Client: The target is a putative hydrogenase-specific protease from Synergistales. Where does my nanobody sit on it?

Target sequence: MNVIVLGYGNPFRTDDGVGPVGAEAIVQWLEDEGHEVTTWIGQQLLPEVVLELEGKDLAIFVDASVEQYPECFRICEVLPSADLDGLNLHTCTPGWIMHLAMQMNVNVPKMIMITISGANFDFGDSLSKLCLERMNNALESFKKYFAHIF

Starting nanobody: QLQLQESGPGLVKPSETLSLTCTVSGGSLSGSIYYWSWIRQPPGKGLEWIGHILAGILTRYNPSLKNRVTISVDTSKNQFSLKLSSVTAADTAVYYCARIPLRNREITSRGQGTLVTVSS

The predicted pose of the binder on its target:
Amino acid sequence: MNVIVLGYGNPFRTDDGVGPVGAEAIVQWLEDEGHEVTTWIGQQLLPEVVLELEGKDLAIFVDASVEQYPECFRICEVLPSADLDGLNLHTCTPGWIMHLAMQMNVNVPKMIMITISGANFDFGDSLSKLCLERMNNALESFKKYFAHIF
Amino acid sequence: QLQLQESGPGLVKPSETLSLTCTVSGGSLSGSIYYWSWIRQPPGKGLEWIGHILAGILTRYNPSLKNRVTISVDTSKNQFSLKLSSVTAADTAVYYCARIPLRNREITSRGQGTLVTVSS
């Protein structure tokens, strides 16, 4: 498959950097499995990400959350979200990106969101030990999820 | 502030293993959100990326070298190391350790470099 993996977060806010690191781990695994993979790393999603979706079979979004999920991560399919307040907000979500792509008649690949519960968001440029563990658990769960879907 | 220093033998015999260590001060390798990298410059040529380690656990290597390269980290000493096996004269180069951000992949900090000569 032709896959894009998008990791985002602030690398200077400790576990907010788990998106980029988790994305690199997923890219490595997908390439080892023989897929053609594009890596996108940023501090936050931007509307021009829509252009990166063109020609892709799958897009995987990797981000941190302050939400403490039961497993400390969540893997879900992205649904379009037309947030009316989004026009005045400085943040883009994968759901909003999907909505924008549909409005622009861009062919939208299957989109998956991997969200990892961060333990520490203070100023810092290293992941906490706990968040590294959560990331590794999310990666193992994603491998099973991927095998089930594809 | 952040300092990177290469150390190791400057002369290696053909077919042996080149071994270098990078000591990092002013920053931590454990969980670090940077590519802690080895690069080299053969005489009269440009920089060549050898490989890196991310977050102290994710290693990646130049495909042309990957069967000969090992990068490891010692978090207790805040050091990361390069081993390049089965060296030939083509591996003669100045070797640098470097810190590279995940975005744009431009070198933000590197050591002074150490010349390693492969010679009989």

Consultant: Along a partly acidic helix and the neighbouring loops. Numbering runs sequentially along each chain, not by an antibody scheme. The binder's CDR1 meets the target loop around D125, CDR2 covers target V21, A25 and Q28, and R105 in CDR3 forms a salt bridge with target E24. Every structure and change in binding here is predicted rather than measured. Each step is compared with the baseline, the best design so far.

Client: Take the replacements G31L and I57V. Binder G31 in CDR1 shares a backbone hydrogen bond with target L127, while I57 in CDR2 grazes target L132, M135 and N136.

Consultant: Computed binding goes down, so the start remains the baseline. No reliable placement emerges. Leucine may crowd a spot where glycine lets the backbones approach, though this step cannot separate the replacements.

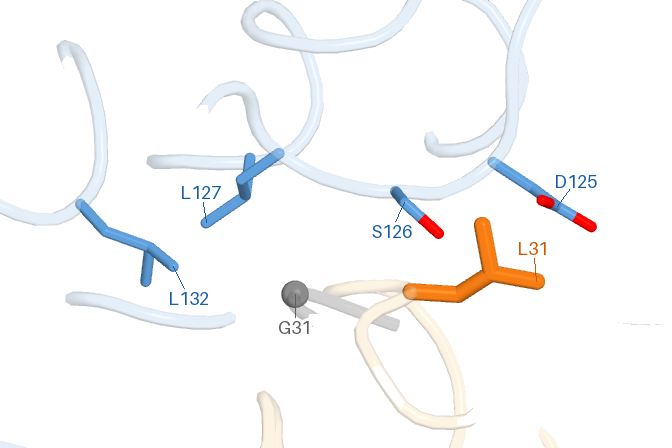
G31L overlaid on the earlier pose near target D125, S126 and L127, with the old side chain gray, the new one orange and target residues blue. Only one of the repeated predictions is pictured each time, with dashes for its possible hydrogen bonds; the text goes by what most predictions agree on, which may be fewer bonds.

Client: What about S30T with I33A, both in CDR1? S30 brushes target S126. I33 lies against target P11, G17, V21 and D125 through L127, with a backbone hydrogen bond to D125.

Consultant: Computed binding goes up, and both enter the baseline. T30 hydrogen bonds to target S126, and A33 rests against P11 and F12. Binder S32 takes over the backbone bond to D125, and A55 meets target V21, while G31 loses L127 and Y34 loses D125. The smaller alanine may let the loop reseat, but the credit belongs to the pair.

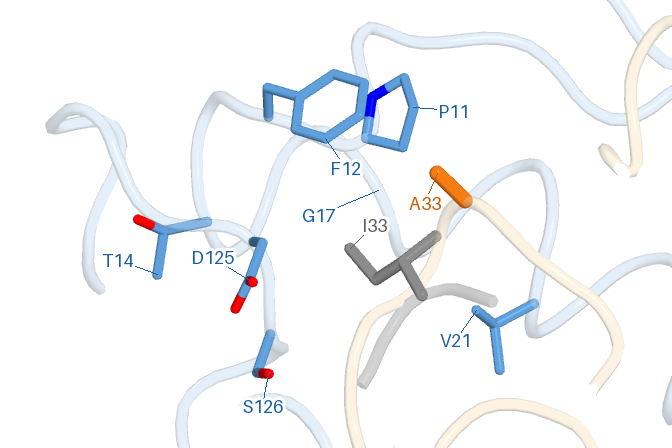
I33A beside target P11, F12, V21 and D125.

Client: And G31S with S32G? The G31 backbone now bonds to target S126, while S32 touches target P11 and bonds to D125.

Consultant: That pair lowers computed binding and is dropped. S31 leans on target D125, and G32 keeps the backbone bond but loses P11. Glycine perhaps leaves the loop too flexible.

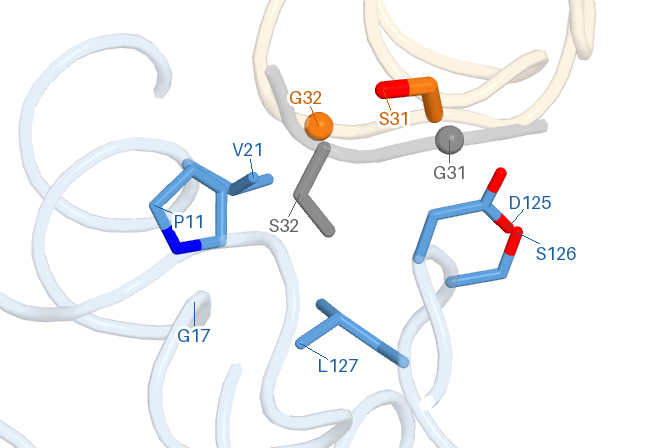
S32G and G31S near target P11, D125 and S126.

Client: Suppose S32G comes with L58K. S32 has those same contacts, and L58 in CDR2 covers target V21 and A25.

Consultant: Computed binding falls steeply, and the baseline stands. The complex has no dependable geometry. Besides any cost of glycine, a charged lysine plausibly suits that nonpolar patch poorly.

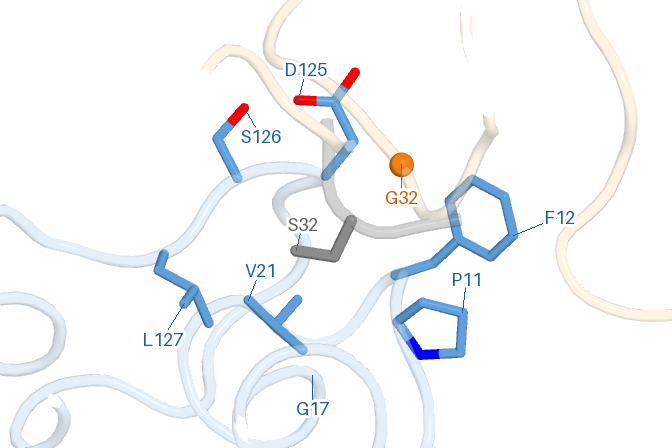
S32G overlaid on the earlier pose, near target P11, V21 and D125.

Client: How do S32K and A55F fare? S32 sits by target P11 and D125, and A55 in CDR2 touches target V21.

Consultant: There is a large drop in computed binding, so neither stays. The binder cannot be placed with confidence. Both replacements put bulk where small residues lie close to the target, so crowding at either is possible.

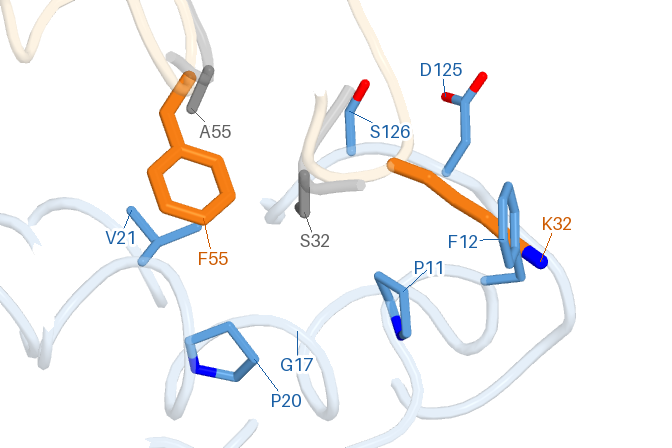
S32K and A55F overlaid on the earlier pose, near target P11, V21 and D125.

Client: Consider T59N with R103M. The backbone of T59 in CDR2 bonds to target Q28, and R103 in CDR3 skims target I41 and Q43.

Consultant: Computed binding holds about level, leaving the baseline alone. N59 keeps the backbone bond, and M103 spreads across target P11, I41, G42 and Q43. Binder R60 gains target T39, L102 gains I41, and S32 adds a bond to D125. However, T30 loses target S126 and S32 loses P11, so gains and losses may cancel.

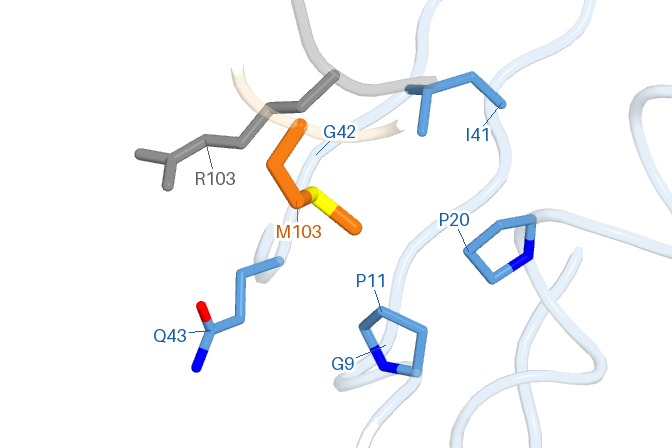
R103M beside target P11, I41, G42 and Q43.

Client: What of Y35N and L58V? Y35 in CDR1 lies against target E24 and hydrogen bonds to it, while L58 covers target V21 and A25.

Consultant: Computed binding is essentially unchanged, and neither is kept. N35 makes no lasting contact, V58 touches target E24 and A25, and binder K66 gains a salt bridge to target D32. The tyrosine's bond seems dispensable, though the other changes could be compensating.

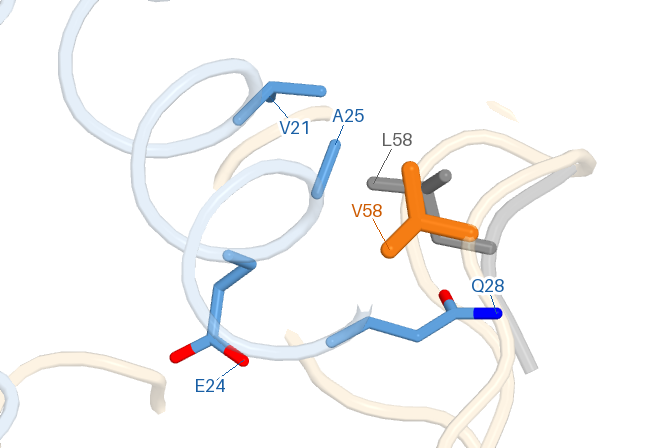
L58V beside target V21, E24, A25 and Q28.

Client: And R103Y alone, where arginine only skims target I41 and Q43?

Consultant: Computed binding hardly moves, so arginine stays. Y103 bonds to the backbone of target G9 and covers P11, I41, G42 and Q43. Binder S32 adds a bond to D125 but loses P11, and T30 loses S126. As with methionine, filling this area appears to cost contacts in CDR1.

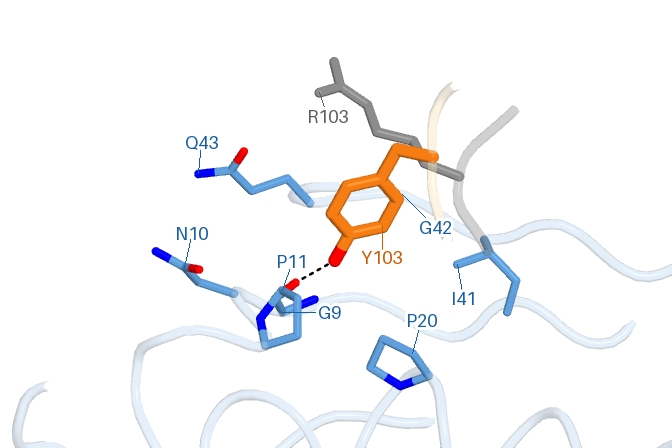
R103Y near target G9, P11, I41 and Q43.

Client: What happens with S28D and R105Y? S28 in CDR1 lightly touches target D125 and S126, and R105 has its salt bridge to target E24.

Consultant: Computed binding goes far down, and both are discarded. No trustworthy pose results. Tyrosine cannot supply the bridge's positive charge, and aspartate may repel target D125, so either could be responsible.

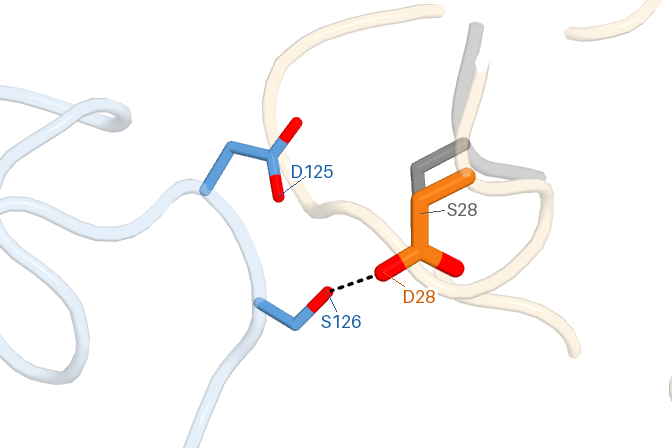
S28D near target D125 and S126.

Client: How about Y35F, removing the hydroxyl that bonds to target E24?

Consultant: Computed binding rises, and F35 joins the baseline. The ring still lies against E24 without the hydrogen bond. Possibly the ring is the useful part, and the hydroxyl's bond does not repay the cost of shedding water.

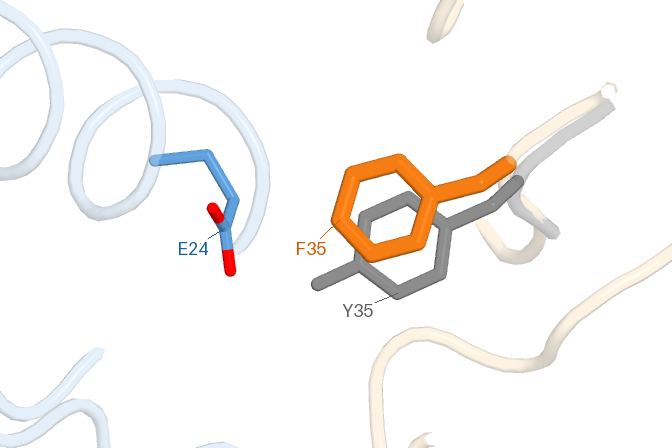
Y35F beside target E24.

Client: Now S32E with I57G. In this baseline S32 bonds to the backbones of target P11 and D125, and I57 rests on target L132.

Consultant: The pair sends computed binding sharply down and is set aside. The binding mode is uncertain. Glutamate may be too long and too negative beside D125, while glycine removes the side chain that meets L132.

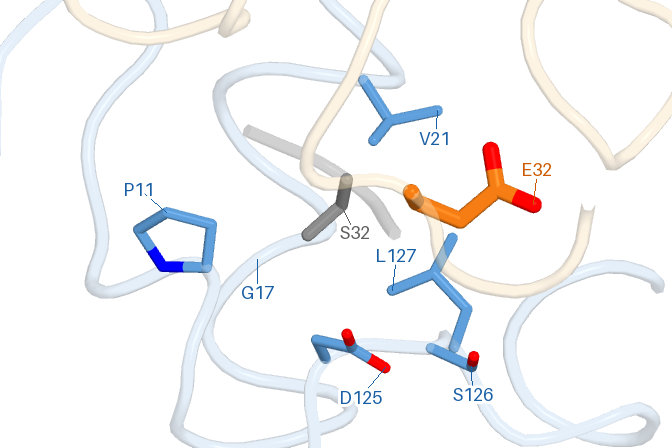
S32E near target P11, D125 and L127.

Client: What does R105I do alone? The arginine pairs with target E24 and also touches T39.

Consultant: Computed binding drops heavily, so R105 stays. There is no reliable structure to inspect, but this replacement isolates the position. Losing the salt bridge is the likely cause, which also fits the tyrosine variant.

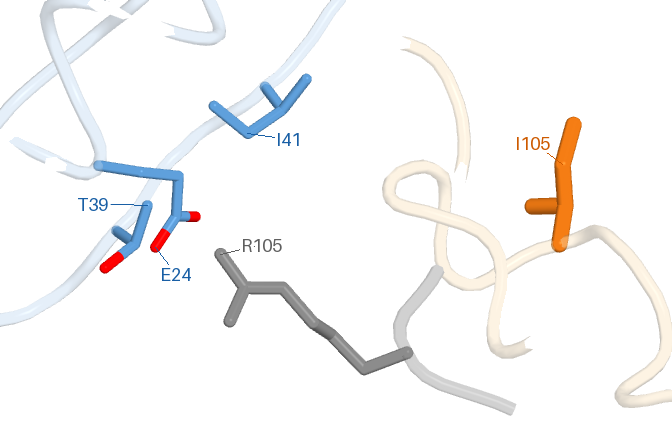
R105I overlaid on the earlier pose, near target E24, T39 and I41.

Client: And G31S with I57V? G31 now just grazes target D125 and S126, while I57 rests on target L132.

Consultant: Up goes computed binding, and both are carried forward. S31 has the same faint contacts, V57 still meets L132, and binder A33 loses target F12. The contacts do not explain the gain. Each replacement also appears in an earlier losing pair, so partners and background seem to matter.

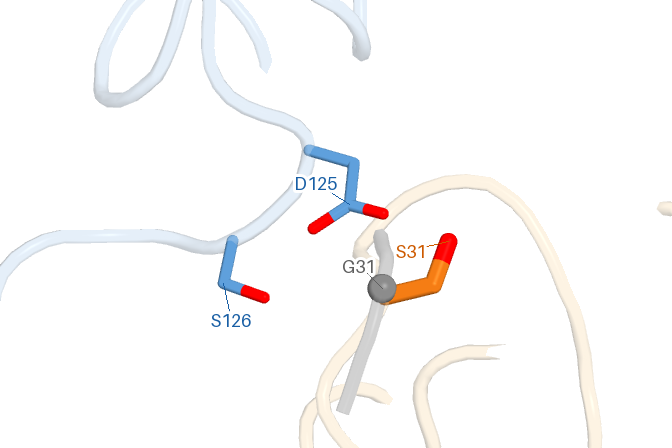
G31S beside target D125 and S126.

Client: What about R103E and E106K in CDR3? R103 brushes target I41, and E106 has no persistent target contact.

Consultant: Computed binding goes up, making this the baseline. E103 settles against I41, while K106 stays off the target. Exchanging the charges might favor a useful loop shape, but neither replacement can be credited alone.

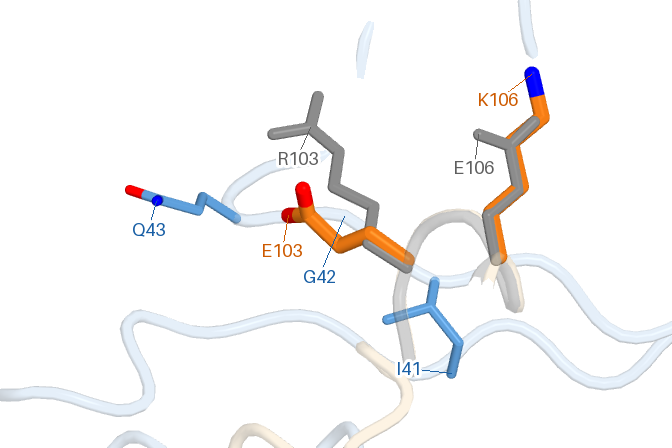
R103E and E106K with target I41, G42 and Q43.

Client: And S32A? S32 bonds to the backbones of target P11 and D125 and lies against L127.

Consultant: Computed binding stays much the same, and serine is retained. A32 keeps only the backbone bond to D125, suggesting that a small side chain matters more than the hydroxyl.

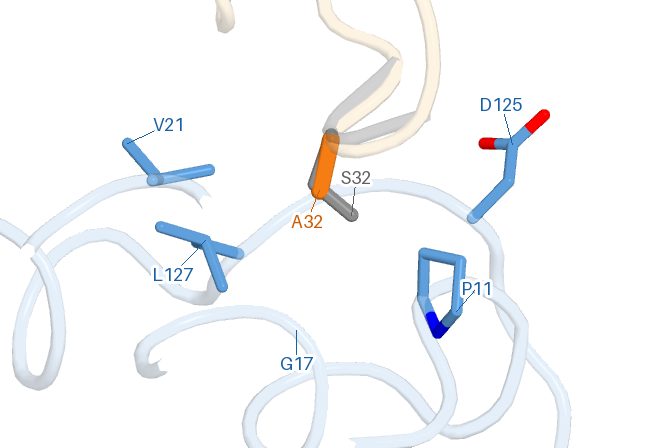
S32A near target P11, D125 and L127.

Client: Which design is best overall?

Consultant: The one carrying S30T, G31S, I33A, Y35F, I57V, R103E and E106K. Its computed binding is far above the start's, and its interface is confidently predicted.

Final sequence: QLQLQESGPGLVKPSETLSLTCTVSGGSLTSSAYFWSWIRQPPGKGLEWIGHILAGVLTRYNPSLKNRVTISVDTSKNQFSLKLSSVTAADTAVYYCARIPLENRKITSRGQGTLVTVSS

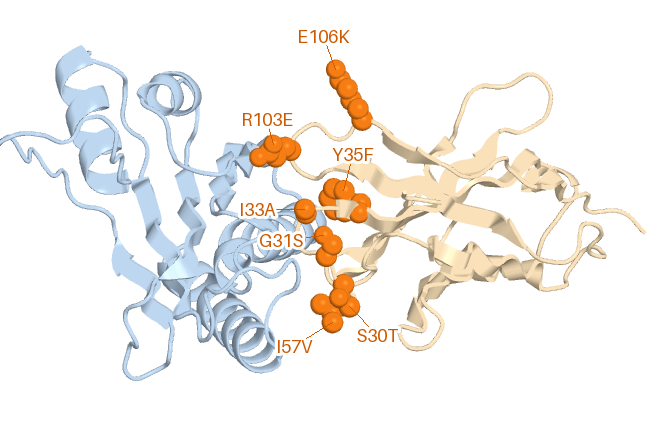
The whole final complex, with the target pale blue, the binder pale orange and side chains that differ from the start as orange spheres.

Client: So what does this target want from a binder?

Consultant: The predictions favor a compact CDR1, with T30 bonding to target S126, serine or alanine at 32 holding the backbone of D125, and A33 against P11. They favor nonpolar binder residues over the helices: F35, L54, A55, L58 and L102 around target P20, V21, E24 and A25, and V57 on L132. Binder R105 opposite target E24 is the clearest requirement, while R60 pairs with target E31 and the T59 backbone bonds to Q28.

At binder 103, extra contact from methionine or tyrosine brings no predicted gain, whereas glutamate together with K106 does. Avoid removing R105. On the weaker evidence of paired replacements, also avoid glycine or long charged residues at 32, bulk at 31 or 55, aspartate at 28, glycine at 57 and lysine at 58.